The target is human Pleckstrin homology-like domain family B member 2 (PH domain).

Target sequence: EKTCRGFLIKMGGKIKTWKKRWFVFDRNKRTFSYYADKHETKLKGVIYFQAIEEVYYDHLKNANKSPNPLLTFSVKTHDRIYYMVAPSPEAMRIWMDVIVTGAE

Starting minibinder sequence: FKSEAMIALLLFNIILKERDPGSSLRFKRVNGKFKPVVTGKNPELVREFYERYEREVAEERRRQAQ

A model of the two together, with the target as the first chain:
Amino acid sequence: EKTCRGFLIKMGGKIKTWKKRWFVFDRNKRTFSYYADKHETKLKGVIYFQAIEEVYYDHLKNANKSPNPLLTFSVKTHDRIYYMVAPSPEAMRIWMDVIVTGAE
Amino acid sequence: FKSEAMIALLLFNIILKERDPGSSLRFKRVNGKFKPVVTGKNPELVREFYERYEREVAEERRRQAQ
């Protein structure tokens, strides 16, 4: 119960295209990391809990032409806003709840 | 928050945007804890959100006391 894992589609940092990433929310390490795939062998980035400032859902403001605006939520850090597309409304709500309750 | 409470808050956010397009709902870090922050031009809608949020918090507290 200390980790939450799953695929989310996110907007890339350097190249602004939507990319499928395997996300791991880890309460012990206090990191929200993402990998190229579910094998967790190629780390693509880390979001430290203390860097997270806001979590929100605003389907009416463009999330850089999200493939599914109704399933897109945002995680704002001091450096950047991460835009993430969940595979379902249920998954989106679970991820938002996990981040909001766990990253404190 | 349980998924049901998050569902209710996110559905209320959709209503906020339809009736008050300048409004926003964000979970912001305040003193190390995430709190819902709602802004908007319609004070009744903002009040309704916070009343719903307080009910969800009270319900969760009640479940934990059992």

Nothing here rests on measurement; all structures and outcomes are computed predictions.

## Step 1: I7D/L10H

In the binder's first helix, Ile7 rests against target Arg93, and Leu10 against target Arg93 and Met96. With I7D/L10H, the binder's predicted hold on the target is neither tighter nor looser.

Asp7 forms a salt bridge with target Arg93 but lies near the like charge of Asp97. His10 keeps the contact with target Arg93, loses Met96 and hydrogen-bonds to Tyr57 and Asp97. Repulsion and lost hydrophobic contact may offset the new polar bonds. The starting design remains the baseline.

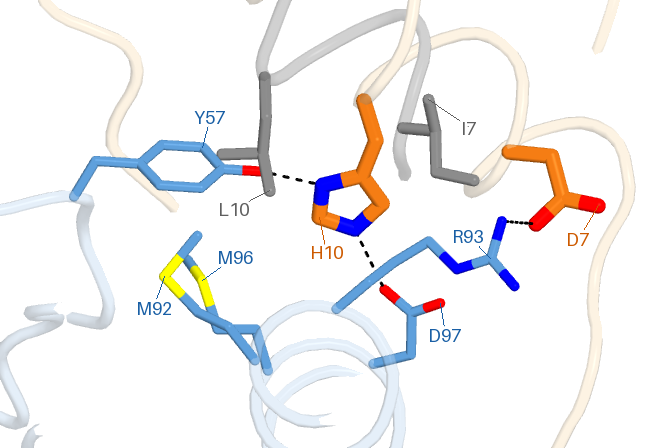
I7D/L10H near target Tyr57, Arg93, Met96 and Asp97, with old side chains in gray, new ones in orange and target residues in blue. Throughout, dashed lines are the polar contacts of just the one model drawn; only those that persist from model to model count as bonds in the text.

## Step 2: F27L/K33Y

Phe27, in the binder's first strand, pairs its backbone with target Val55 and lays its ring against Val55 and Val100. Lys33, in the second strand, contacts target Glu104. The computed verdict on F27L/K33Y is that it is inconsequential.

Both new residues keep these contacts, although binder Phe34 loses its backbone hydrogen bond to target Glu104. Leucine is probably hydrophobic enough to stand in for the ring beside the valines. Neither substitution is retained.

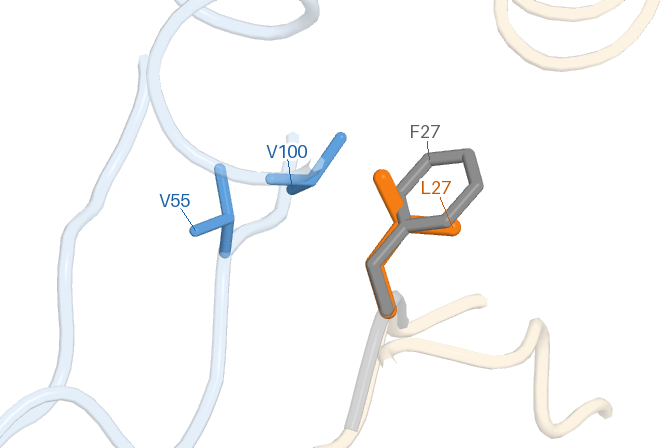
F27L beside target Val55 and Val100.

## Step 3: R47K

Arg47 lies in the binder's second helix and has no lasting contact with the target. It would seem that R47K leaves predicted affinity where it was.

Lys47 likewise finds no stable partner, and exchanging one positive side chain for another away from the interface plausibly matters little. The baseline keeps Arg47.

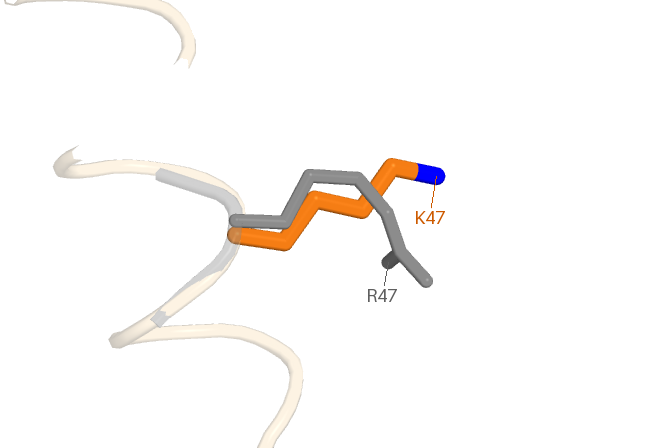
R47K, with no target residue near enough to be shown.

## Step 4: M6H

Met6, in the binder's first helix, lies against target Arg93 and Asp97. Carrying M6H, the binder is improved in predicted binding relative to the baseline.

His6 hydrogen-bonds to target Asp97 and Thr101 and touches Asp97 and Val100. Nearby, binder Ser3 gains a backbone hydrogen bond to target Asp97, and binder Ile7 and Leu11 add contacts with the same target helix. The imidazole ring probably suits this partly polar surface because it offers hydrogen bonds that methionine cannot. M6H enters the baseline.

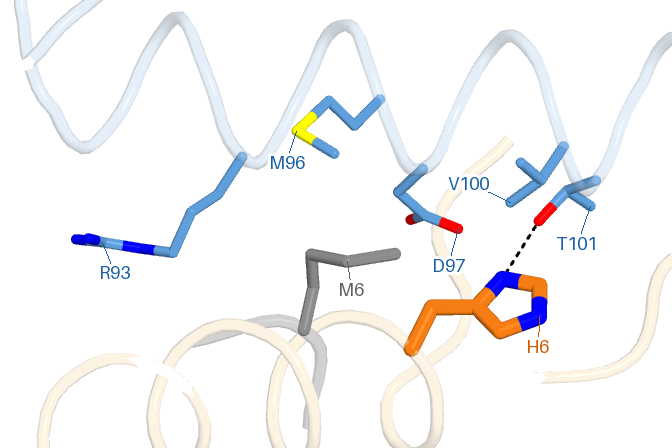
M6H with target Arg93, Asp97, Val100 and Thr101.

## Step 5: L10I/R26W

Binder Leu10 contacts target Arg93 and Met96, while Arg26, in the binder's first strand, forms a salt bridge with target Glu54 and leans on Tyr56. By the model's reckoning, the L10I/R26W variant is a far stronger binder than the baseline.

Trp26 gives up the salt bridge and lies against target Glu54 and Tyr56, whereas Ile10 only grazes target Arg93. The binder also shifts position. Its Ala5 meets target Val100, its Leu9 meets target Arg93, and its Ser3 now bonds to target Asp97 through the side chain, as His6 lets go of that residue.

The broad indole may cover the target strand better, and the branched isoleucine may help reseat the helix, but their contributions cannot be separated. Both are carried forward.

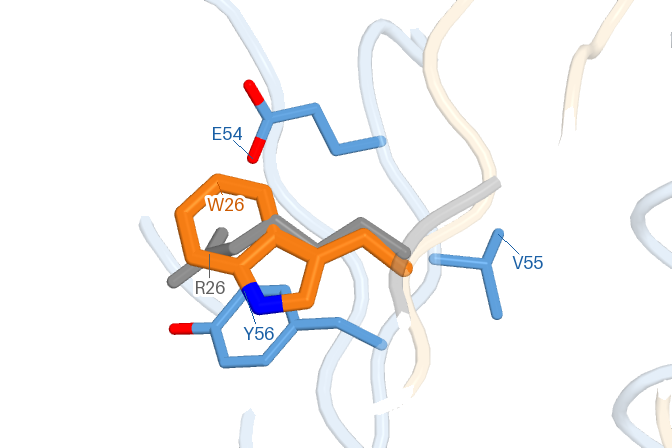
R26W beside target Glu54, Val55 and Tyr56.

## Step 6: S3H

Ser3, in the loop preceding the binder's first helix, hydrogen-bonds to target Asp97. Following S3H, the design is predicted to bind much more weakly.

His3 touches target Asp97 and Thr101 without reproducing that bond. A new backbone hydrogen bond between binder His6 and target Asp97 evidently does not compensate. The position seems to suit a small hydroxyl group that can approach the carboxylate closely. Ser3 stays.

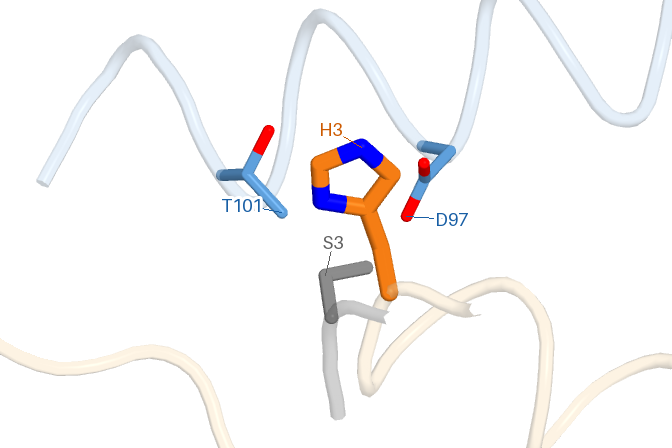
S3H next to target Asp97 and Thr101.

## Step 7: S3K/G32N

Binder Ser3 bonds to target Asp97, and Gly32, in the loop between the binder's strands, just brushes target Glu104. The modelled effect of S3K/G32N is a far looser hold on the target.

Despite its complementary charge, Lys3 hardly reaches target Asp97, and Asn32 remains as peripheral as the glycine. Loss of the serine hydrogen bond is the likelier cause, given step 6, though a cost of replacing a loop glycine cannot be excluded. Neither substitution is kept.

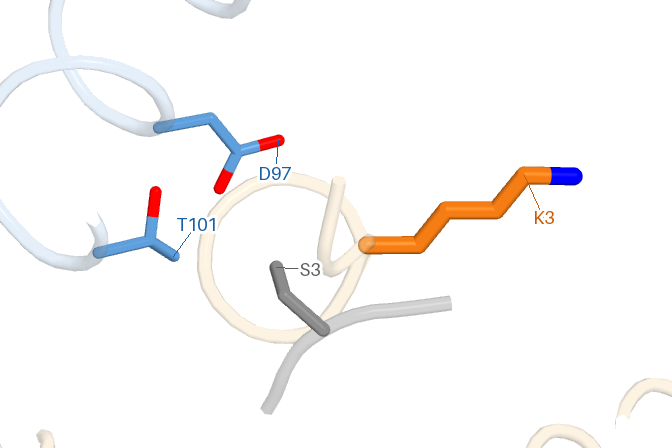
S3K with target Asp97 and Thr101.

## Step 8: L9M/R29Y

Leu9, in the binder's first helix, sits against target Arg93, Met96 and Asp97. Arg29, in the first strand, pairs its backbone with target Glu53 and hydrogen-bonds to the main chain of target Phe49, Ile52 and Ala103. The prediction rates L9M/R29Y as inconsequential.

Met9 keeps the leucine's partners and adds target Tyr57. Tyr29 preserves the backbone pairing but loses the arginine's other hydrogen bonds, while binder Leu25 gains a backbone pairing with target Asp58. Gains and losses may cancel, or the arginine's bonds may be worth less than they appear. The baseline is unchanged.

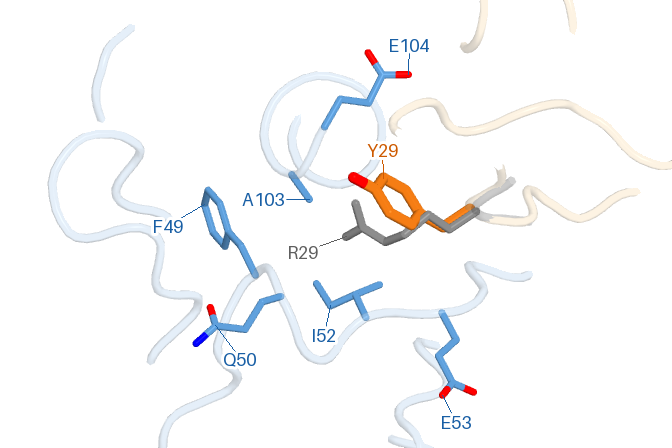
R29Y among target Phe49, Ile52, Glu53 and Ala103.

## Step 9: L9Y

Binder Leu9, which touches Arg93, Met96 and Asp97 on the target helix, is now replaced alone. L9Y appears to leave predicted affinity lower.

Tyr9 contacts target Tyr57 and Arg93 but no longer Met96 or Asp97. Target Tyr57 also loses its contact with binder Phe12 and its backbone pairing with binder Leu25. The rigid ring probably fits poorly in a space that accepts leucine or flexible methionine, disturbing its neighbors. Leu9 is retained.

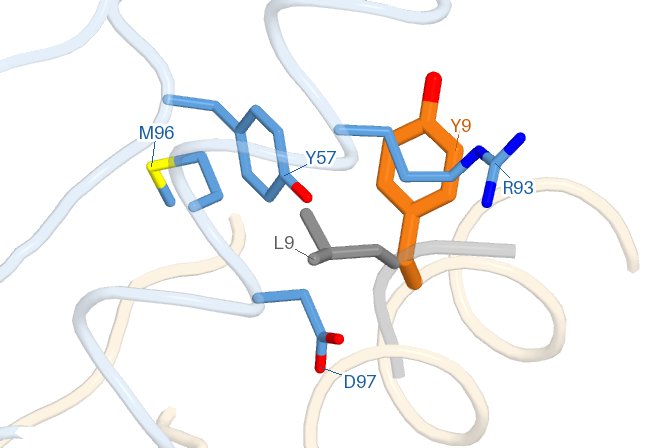
L9Y with target Tyr57, Arg93, Met96 and Asp97.

## Step 10: K17Q

Lys17, in the binder's first helix, forms a salt bridge with target Asp58 in the starting design, but in the baseline it rests against target Tyr57. With K17Q, the binder shows improved predicted binding over the baseline.

Gln17 makes only glancing contact with target Tyr57. The gains appear elsewhere, as binder Ser3 adds a hydrogen bond to target Thr101 and binder Phe27 settles against target Val55. The binder may seat better overall, but the glutamine's own contacts do not explain the result. K17Q joins the baseline.

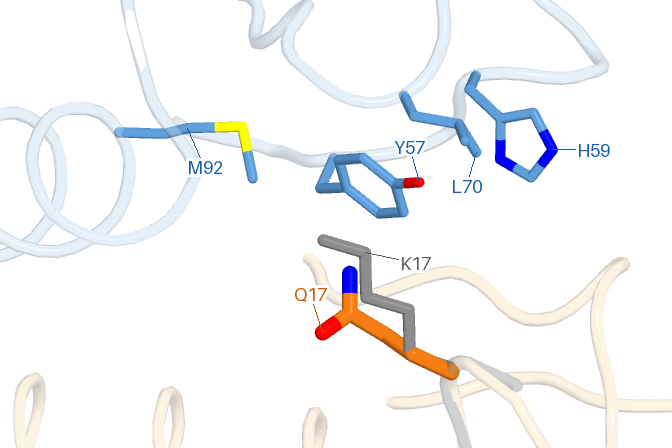
K17Q near target Tyr57, His59, Leu70 and Met92.

## Step 11: S3Q/A5H

Binder Ser3 now hydrogen-bonds to target Asp97 and Thr101, and Ala5, in the binder's first helix, is tucked against target Asp97 and Val100. The model makes the S3Q/A5H variant a far weaker binder than the baseline.

Gln3 touches target Thr101 but loses the serine's bonds. His5 hydrogen-bonds to target Thr101 and Glu104, yet binder Phe27 parts from target Val55 and Met96, and binder Leu9 from target Arg93. The larger side chains may prop the surfaces apart, although neither can be blamed alone. Both are discarded.

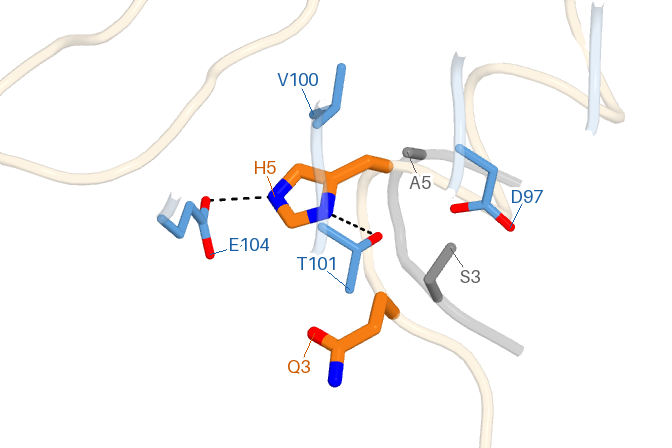
S3Q/A5H beside target Asp97, Val100, Thr101 and Glu104.

## Step 12: W26Y/K28H

On the binder's first strand, Trp26 covers target Glu54 and Tyr56, and Lys28 also touches that glutamate. After W26Y/K28H, the design is expected to bind about as strongly as before.

Tyr26 keeps only target Tyr56, while His28 adds a hydrogen bond to target Glu54. The smaller aromatic ring may suffice when its neighbor engages the glutamate. The baseline keeps Trp26 and Lys28.

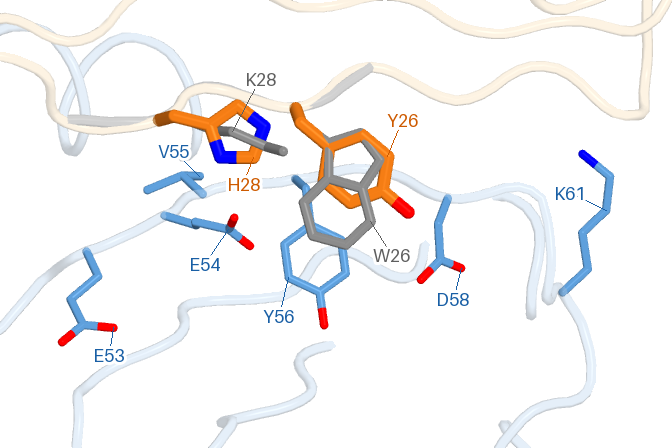
W26Y/K28H with target Glu54, Tyr56 and surrounding residues.

## Step 13: S23W

Ser23, in the loop before the binder's first strand, has only marginal contact with target Tyr57. The predicted effect of S23W is a looser hold on the target.

Trp23 finds no consistent partner, and adjacent binder Ser24 loses its hydrogen bond to target Asp58. The bulky ring may distort the entry to the strand while offering nothing in return. Ser23 stays.

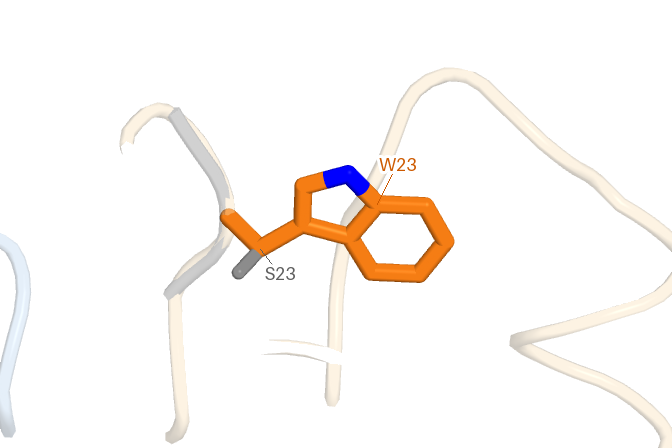
S23W, with no target residue close enough to appear.

## Step 14: A5L

Binder Ala5 holds its methyl group against target Asp97 and Val100. The computed verdict on A5L is strongly detrimental.

Leu5 keeps those partners and reaches target Met96, and the binder gains contacts around target Tyr57. However, binder Ser3 loses its hydrogen bond to target Thr101, and binder Leu9 loses target Met96. Together with step 11, this suggests that bulk at position 5 displaces more useful interactions. Ala5 is retained.

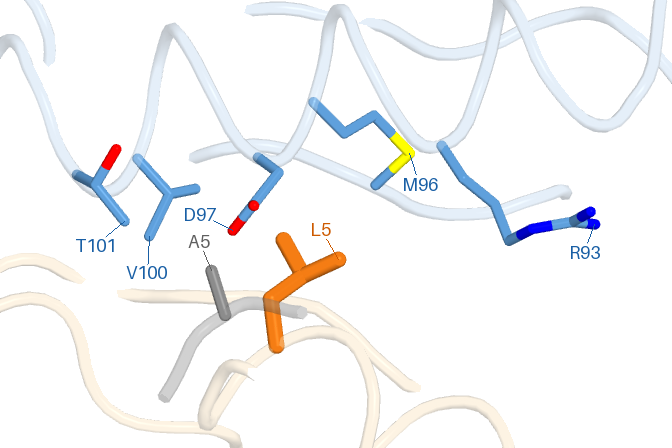
A5L facing target Met96, Asp97, Val100 and Thr101.

## Step 15: S24T/F34S

Ser24, in the binder's first strand, hydrogen-bonds to target Asp58. Phe34, in the second, nestles among target Ile52, Val100, Ala103 and Glu104. S24T/F34S would seem to leave predicted affinity far lower.

Thr24 touches target Asp58 without bonding to it, and Ser34 keeps only the contact and backbone hydrogen bond with target Glu104. Binder Ser3 also loses target Thr101. Uncovering the hydrophobic patch beneath the ring is a plausible cause, but neither substitution is tested alone. Neither is adopted.

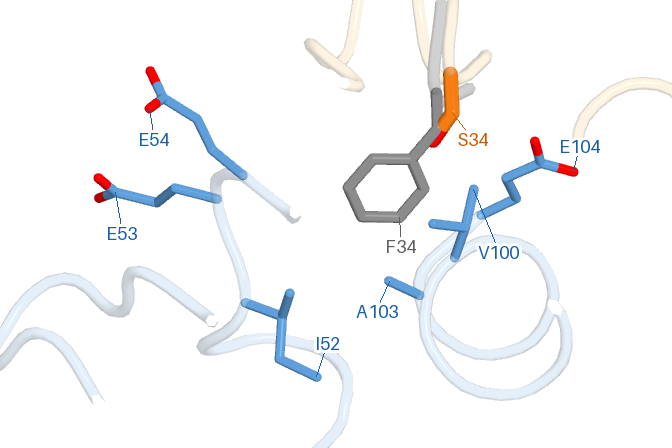
F34S with target Ile52, Val100, Ala103 and Glu104.

## Final design and target preferences

The best design is the baseline from step 10, M6H/L10I/K17Q/R26W, which is predicted to bind far more strongly than the starting design.

Final sequence: FKSEAHIALILFNIILQERDPGSSLWFKRVNGKFKPVVTGKNPELVREFYERYEREVAEERRRQAQ

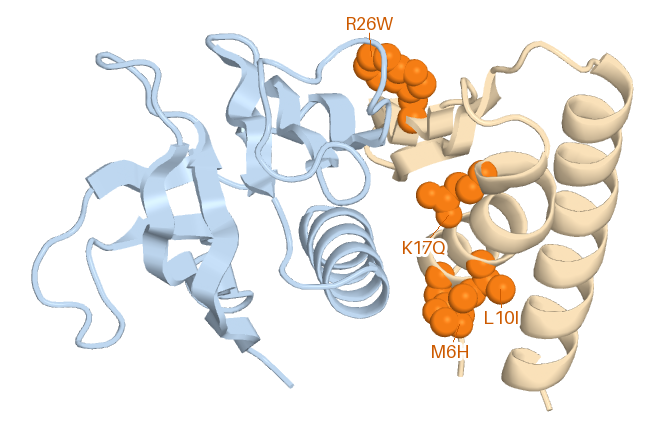
The final complex, with the target in pale blue, the binder in pale orange and the side chains changed by M6H/L10I/K17Q/R26W as orange spheres.

The predictions favor a binder strand that pairs, through the backbones of Leu25, Phe27 and Arg29, with target Tyr57, Val55 and Glu53. Favored designs place an aromatic ring at binder position 26 over target Tyr56, a hydrophobic residue at 27 against target Val55 and Val100, and Phe34 over target Ile52, Val100 and Ala103. Binder Ser24 adds a hydrogen bond to target Asp58.

Along the target helix, the predictions favor a close fit, with binder Ser3 bonding to target Asp97 and Thr101, a small alanine at binder position 5, and leucine or perhaps methionine at 9. Binder His6 and Gln17 each help when introduced, although neither is a main contact in the final complex.

The predictions argue against larger residues at binder positions 3 and 5, bulky rings at 9 and 23, and probably loss of the ring at 34. A new contact seems to be worth little if it disturbs the strand pairing or the close approach of the helices.